Engineer: The target is the UPF0102 protein HN454_06650, from Gammaproteobacteria.

Target sequence: MKQKAEQTSIAGQQAEQAASLFLQQQGYTLLDQNYRFKGGEIDLILRNNKRLLFAEVRMRNNPHYGDGAESVTYAKQRRISRTALHYLQRHPQFDAYDLRFDVLSATHDGQQYQFNWFKEAFWPGDN

Starting minibinder: GAFEELRIIKERASRLLPRYGEEELEDLATQVVLYKRRVRMLARENGDVNPEEMYRQLARRAGIEYDTLLRILN

Predicted starting complex, target first:
Amino acid sequence: MKQKAEQTSIAGQQAEQAASLFLQQQGYTLLDQNYRFKGGEIDLILRNNKRLLFAEVRMRNNPHYGDGAESVTYAKQRRISRTALHYLQRHPQFDAYDLRFDVLSATHDGQQYQFNWFKEAFWPGDN
Amino acid sequence: GAFEELRIIKERASRLLPRYGEEELEDLATQVVLYKRRVRMLARENGDVNPEEMYRQLARRAGIEYDTLLRILN
Repeated sequence: MKQKAEQTSIAGQQAEQAASLFLQQQGYTLLDQNYRFKGGEIDLILRNNKRLLFAEVRMRNNPHYGDGAESVTYAKQRRISRTALHYLQRHPQFDAYDLRFDVLSATHDGQQYQFNWFKEAFWPGDN
Repeated sequence: GAFEELRIIKERASRLLPRYGEEELEDLATQVVLYKRRVRMLARENGDVNPEEMYRQLARRAGIEYDTLLRILN
């Protein structure tokens, strides 16, 4: 039990690190990771060209299921929204930035991570 | 900024929706603040955005009258 939970935590950290590198290769600058507020957490916060990107990273072995917004529950979307707004309140230099909420679905092919990038996977109030 | 915007919108929502509890008010206010920013962003990028239509959709999904949402926004 203890070793399995520790291995899961390590795999999650590796997926997040790989996603961060992937997004930085796409021109983003990493600002924060694992940012928490009132029970919500945002895995990665990045910026590019006055865009503030809030990214959720998921480790999936089944790329067929869990497309985009369906993979982030309403409850989690609400917590991410509150957390993102708190980040903006604490960093007023980004007040004029355009906000975006993405999901990166990671699969490991035995050699490296592959990402399915769901841009604008959800937005508060769109459902 | 965003702190002031959230505070003002929560205050208006609290007054206009007295049966809402604190969690419901915070959720609604958060959605309104973020959606307002999205509307502004899309209007800048696209030009073909109809803000009224988008806010009507937000009101419908939030389960409140459009006129109530307008009063929360202003």

Analyst: Every structure and binding effect here is computed, not measured.

Engineer: Does E26A/R38F in the binder improve binding to the target?

Analyst: No, predicted binding is far worse. Binder R38 forms salt bridges with target E120 and D126 and rests against W123, while binder E26 only grazes target R82. The variant cannot be placed reliably, so its contacts are unknown, and neither substitution can be singled out.

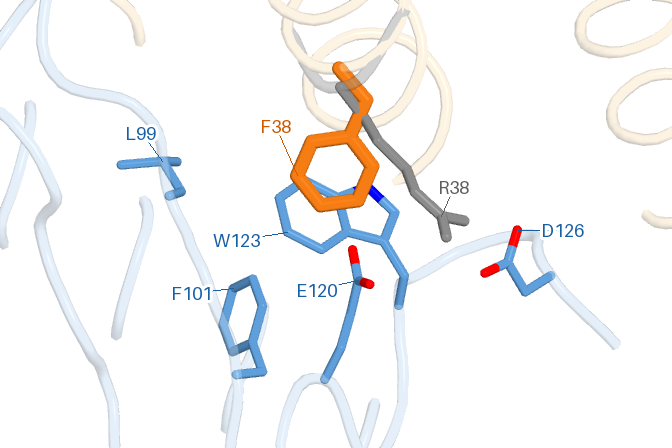
R38F laid onto the earlier pose near target E120, W123 and D126, with the old side chain gray, the new one orange and target residues blue. Only one of the repeated predictions is pictured each time, with dashes for its possible hydrogen bonds; the text goes by what most predictions agree on, which may be fewer bonds.

Engineer: True or false: E26R/R61M binds less tightly than the starting design.

Analyst: True, it is predicted to bind far less tightly. Binder M61 still touches target G125 and D126 but loses arginine's hydrogen bonds to their backbone. Binder R26 finds no stable partner and may be repelled by target R82. Either could contribute.

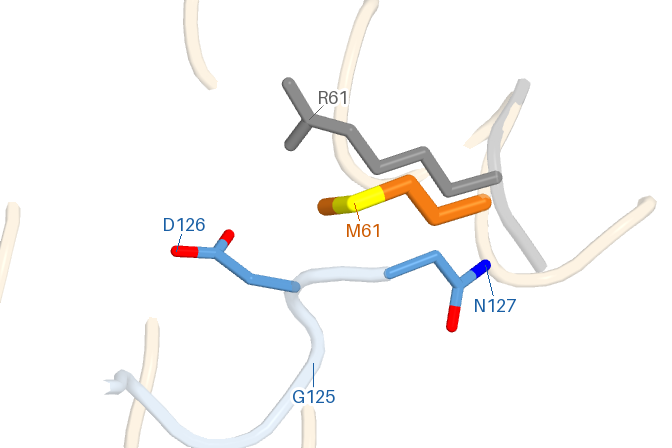
R61M beside target G125, D126 and N127.

Engineer: Does D27E/T30S bind less well than the starting design?

Analyst: Yes, less well in the predictions. Binder E27 keeps the salt bridges to target R78 and R82, but binder S30, lacking threonine's methyl group, loses target L85. That lost hydrophobic contact is a plausible cause, though the substitutions are not separated.

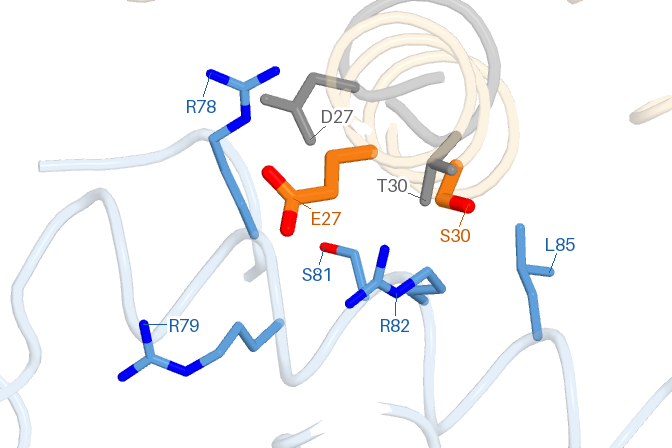
D27E/T30S near target R78, S81, R82 and L85.

Engineer: Does L6F/L34K improve binding?

Analyst: No, it makes computed binding much worse, with no dependable bound arrangement. Originally, binder L6 lies against target L85, and binder L34 against target S81 and P124. Burying a charged lysine there is probably costly, but the phenylalanine may share the blame.

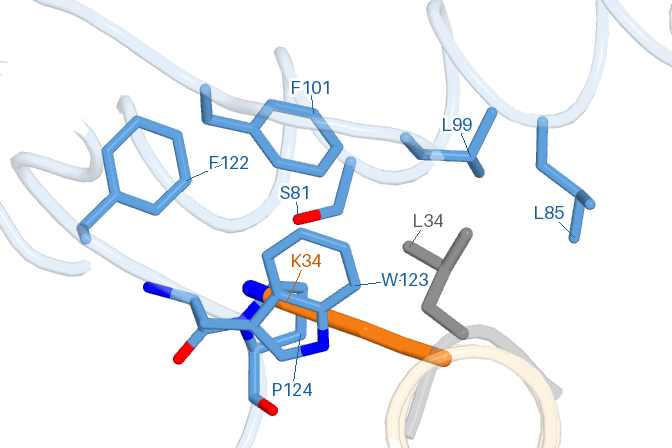
L34K laid onto the earlier pose near target S81, L85 and P124.

Engineer: True or false: R37K/R61H binds less tightly than the starting design.

Analyst: False; predicted binding is roughly equal, so the starting design stays. Binder K37 keeps a hydrogen bond to target D95's backbone, trading the salt bridge for contact with target L88 and L99. Binder H61 preserves the hydrogen bonds to the backbone of target G125 and D126, which may explain the tolerance.

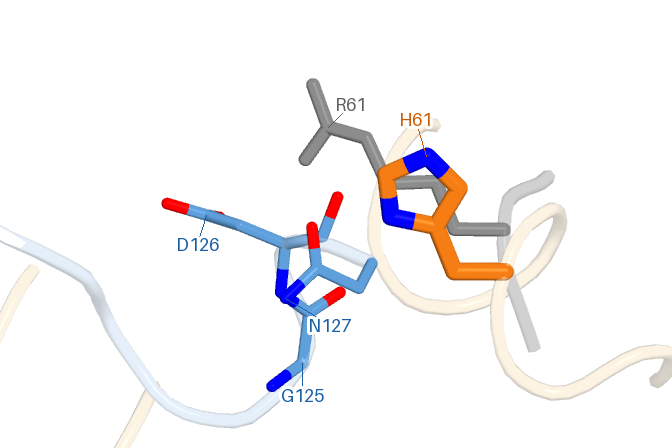
R61H beside target G125, D126 and N127.

Engineer: Does R38Q/E45K bind less well than the starting design?

Analyst: Yes, it is expected to bind less well. Binder K45 turns a like-charge encounter with target D98 into a salt bridge. Binder Q38 hydrogen-bonds to target W123 but gives up the bridges to E120 and D126, a loss that seems to outweigh the gain.

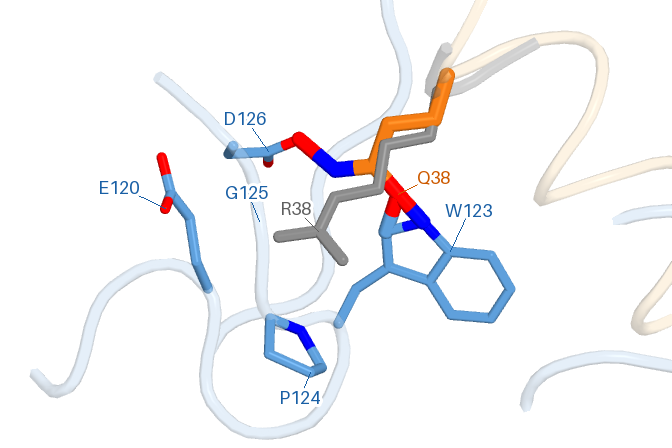
R38Q near target E120, W123 and D126.

Engineer: Does F3A/E45K improve binding?

Analyst: Yes, predicted binding improves, making this the best design so far. Binder A3 touches target Q89, as phenylalanine does. Binder K45 again pairs with target D98, despite sitting near target R51. Replacing repulsion from D98 with attraction is a likely benefit, although F3A may also contribute.

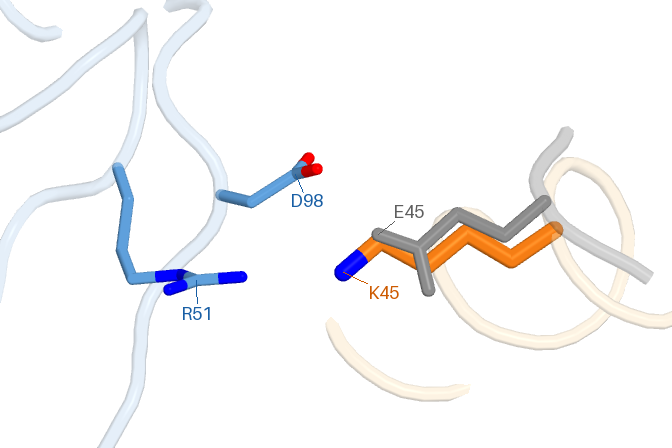
E45K near target R51 and D98.

Engineer: True or false: adding A2N/V33Y weakens binding.

Analyst: True, modelled binding is weaker. Binder N2 touches target D95 but loses alanine's backbone hydrogen bond to it and its contact with target L88. Binder Y33 stays on target L85. Binder R37 gains backbone hydrogen bonds but loses its bridge to D95, suggesting that the larger residues rearrange this patch.

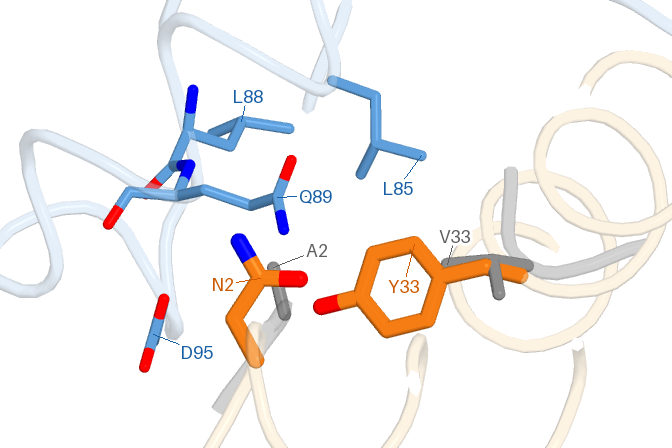
A2N/V33Y near target L85, L88, Q89 and D95.

Engineer: Does E26I bind less well than the best design so far?

Analyst: No, it is predicted to bind about as well. Binder I26 leans against target R82, which the glutamate hardly reaches. That contact alone appears insufficient, and the substitution is not kept.

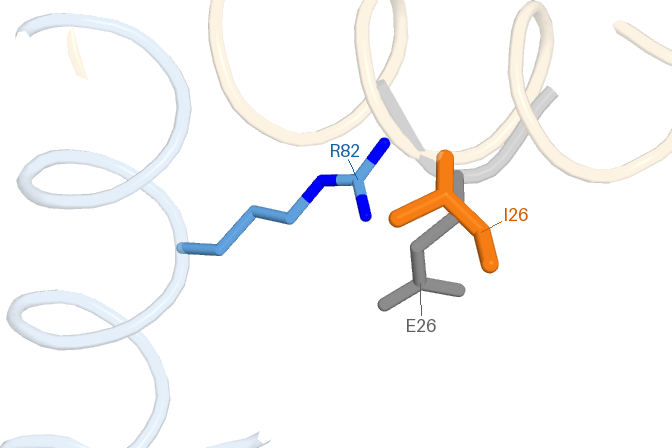
E26I beside target R82.

Engineer: Does R38A improve binding?

Analyst: No, predicted binding falls sharply. Binder A38 still touches target W123 but cannot form the salt bridge to target D126, and binder Y35 and R61 also lose contacts with D126. The arginine probably helps hold this acidic loop against the binder.

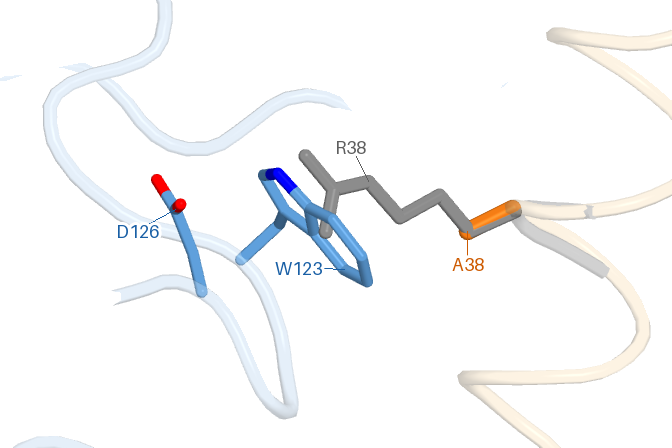
R38A near target W123 and D126.

Engineer: True or false: L6R binds less tightly than the best design so far.

Analyst: True, according to the predictions. Both side chains at binder position 6 touch target L85, so no lost contact explains it. A charged group may simply suit that hydrophobic surface poorly.

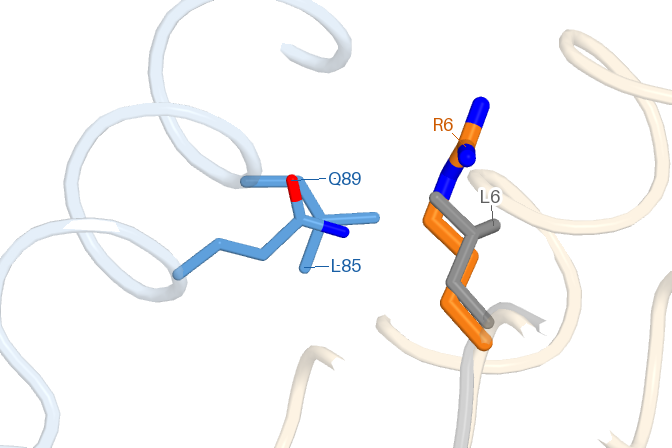
L6R near target L85 and Q89.

Engineer: Does L6Y bind less well than the best design so far?

Analyst: No, it is predicted to bind better and is carried forward with F3A/E45K. Binder Y6 still meets target L85, and binder E26 gains a salt bridge to target K38. The ring may cover L85 more fully, though the contacts do not establish that.

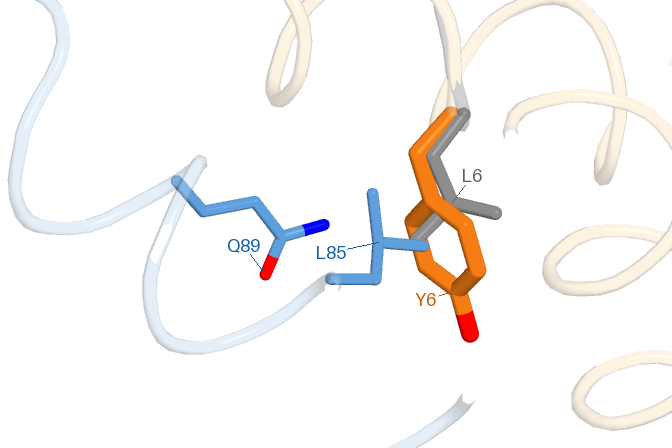
L6Y near target L85 and Q89.

Engineer: Does Y6L/M41H improve binding?

Analyst: No, computed binding is far worse. Restoring binder L6 undoes the previous gain. Binder H41 touches target D98 as methionine does, but the bridges from binder K45 to D98 and from binder E26 to target K38 disappear. The size of the drop suggests that histidine adds its own cost.

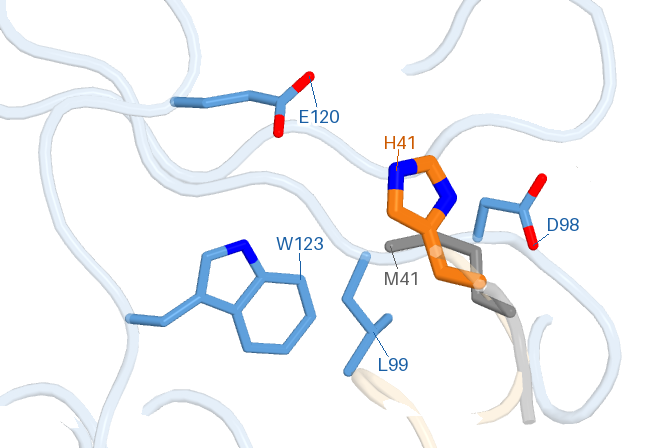
M41H near target D98, L99, E120 and W123.

Engineer: True or false: R61H alone binds less tightly than the best design so far.

Analyst: False; modelled binding is about equal, and arginine stays. Binder H61 loses the salt bridge to target D126 and the hydrogen bonds to the G125 and D126 backbone. New ones to target Y74 and the N127 backbone may compensate.

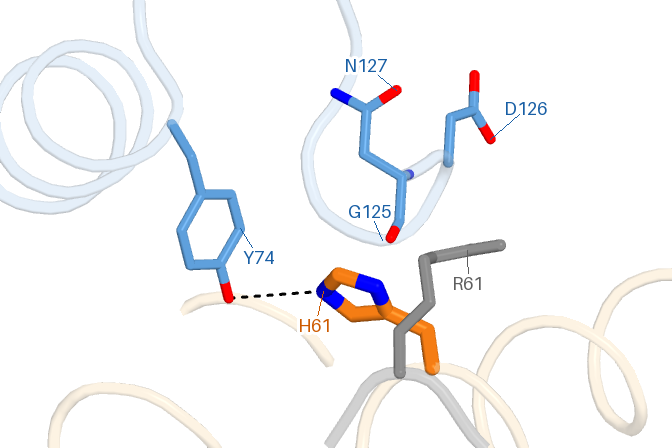
R61H near target Y74, G125, D126 and N127.

Engineer: Does Q31I/R38Q bind less well than the best design so far?

Analyst: No, about as well in the predictions, and it is not adopted. Binder Q38 exchanges the bridge to target D126 for a hydrogen bond to W123. Binder I31 settles against target P124, whereas the original glutamine only brushes the target. That packing may offset the lost bridge.

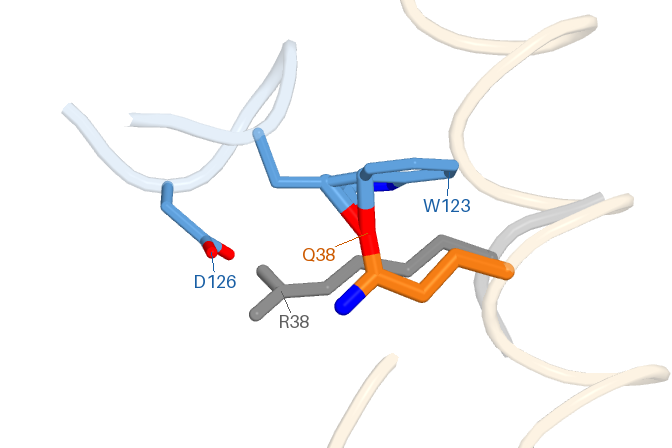
R38Q beside target W123 and D126.

Engineer: Does D27W/V33F improve binding?

Analyst: No, it is predicted to be roughly neutral, so neither is kept. Binder W27 lies against target R78 but forfeits the salt bridges to R78 and R82. Binder F33 reaches target L85 and L88, where valine only skims L85. Added packing may balance the lost charge pairs.

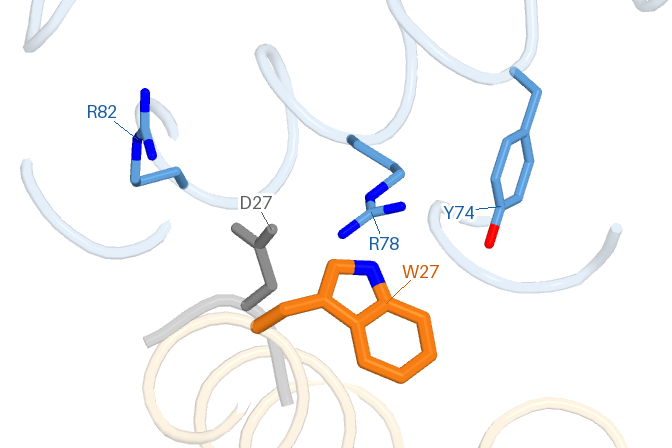
D27W near target Y74, R78 and R82.

Engineer: True or false: R61K binds less tightly than the best design so far.

Analyst: False; expected binding is similar, and arginine remains. Binder K61 loses contact with target G125 and N127 but keeps the salt bridge and backbone hydrogen bond to D126, which apparently suffices.

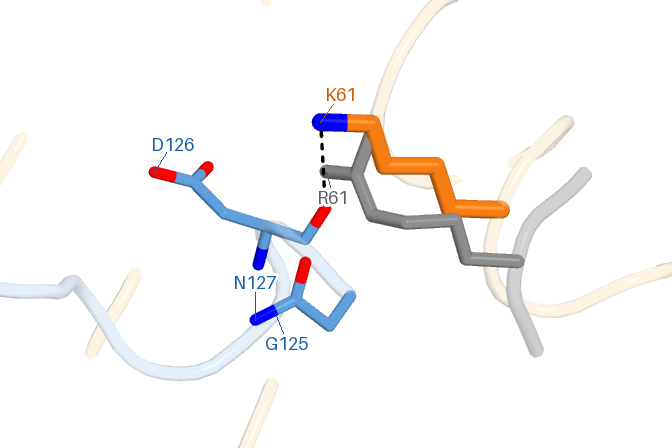
R61K beside target G125, D126 and N127.

Engineer: Does E26I/Q31I bind less well than the best design so far?

Analyst: No, it is predicted to bind better, and both are kept. Binder I26 trades a bridge to target K38 for packing against target R82, while binder I31 sits more closely on target G125. Binder R37 gains contact with target L99, though binder Y35, R37 and R61 lose hydrogen bonds. Nonpolar packing seems to prevail, but E26I alone is neutral in an earlier design and Q31I never appears alone, so neither gets sole credit.

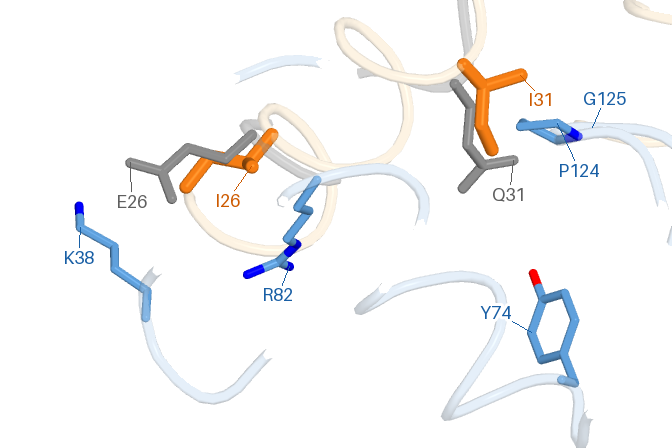
E26I/Q31I near target K38, Y74, R82, P124 and G125.

Engineer: Which design is best overall?

Analyst: The one carrying F3A/L6Y/E26I/Q31I/E45K, predicted to bind far better than the start, with a confidently modelled interface.

Its sequence: GAAEEYRIIKERASRLLPRYGEEELIDLATIVVLYKRRVRMLARKNGDVNPEEMYRQLARRAGIEYDTLLRILN

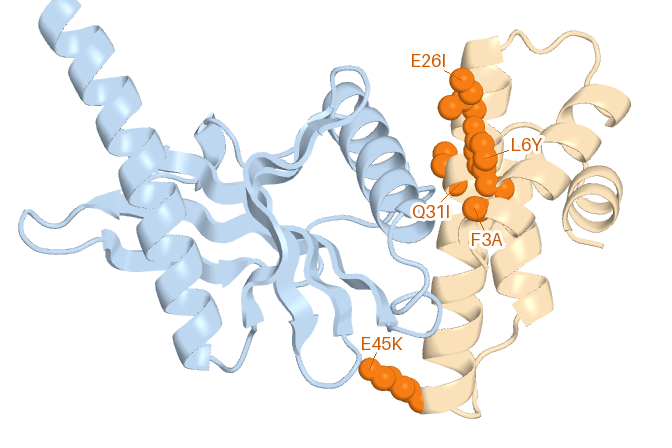
The whole final complex, with the target pale blue, the binder pale orange and side chains that differ from the start as orange spheres.

Engineer: What does this target want from a binder?

Analyst: The predictions favor a second helix that matches the target's charges. Acidic binder E23 and D27 face the target's R78 and R82 patch. Basic binder R37 pairs with target D95, binder R38 with target D126, and binder R44 and K45 with target D98.

They also favor close packing: binder Y6, T30 and V33 on target L85, binder L34 on target S81 and P124, and isoleucines together at binder positions 26 and 31. Binder position 61 accepts arginine, lysine or histidine, all able to hydrogen-bond to the target loop's backbone.

Single substitutions argue against alanine at binder position 38 and arginine at 6. Paired ones caution, less certainly, against R26, S30, K34, F38, H41, M61 and the N2/Y33 combination in the binder.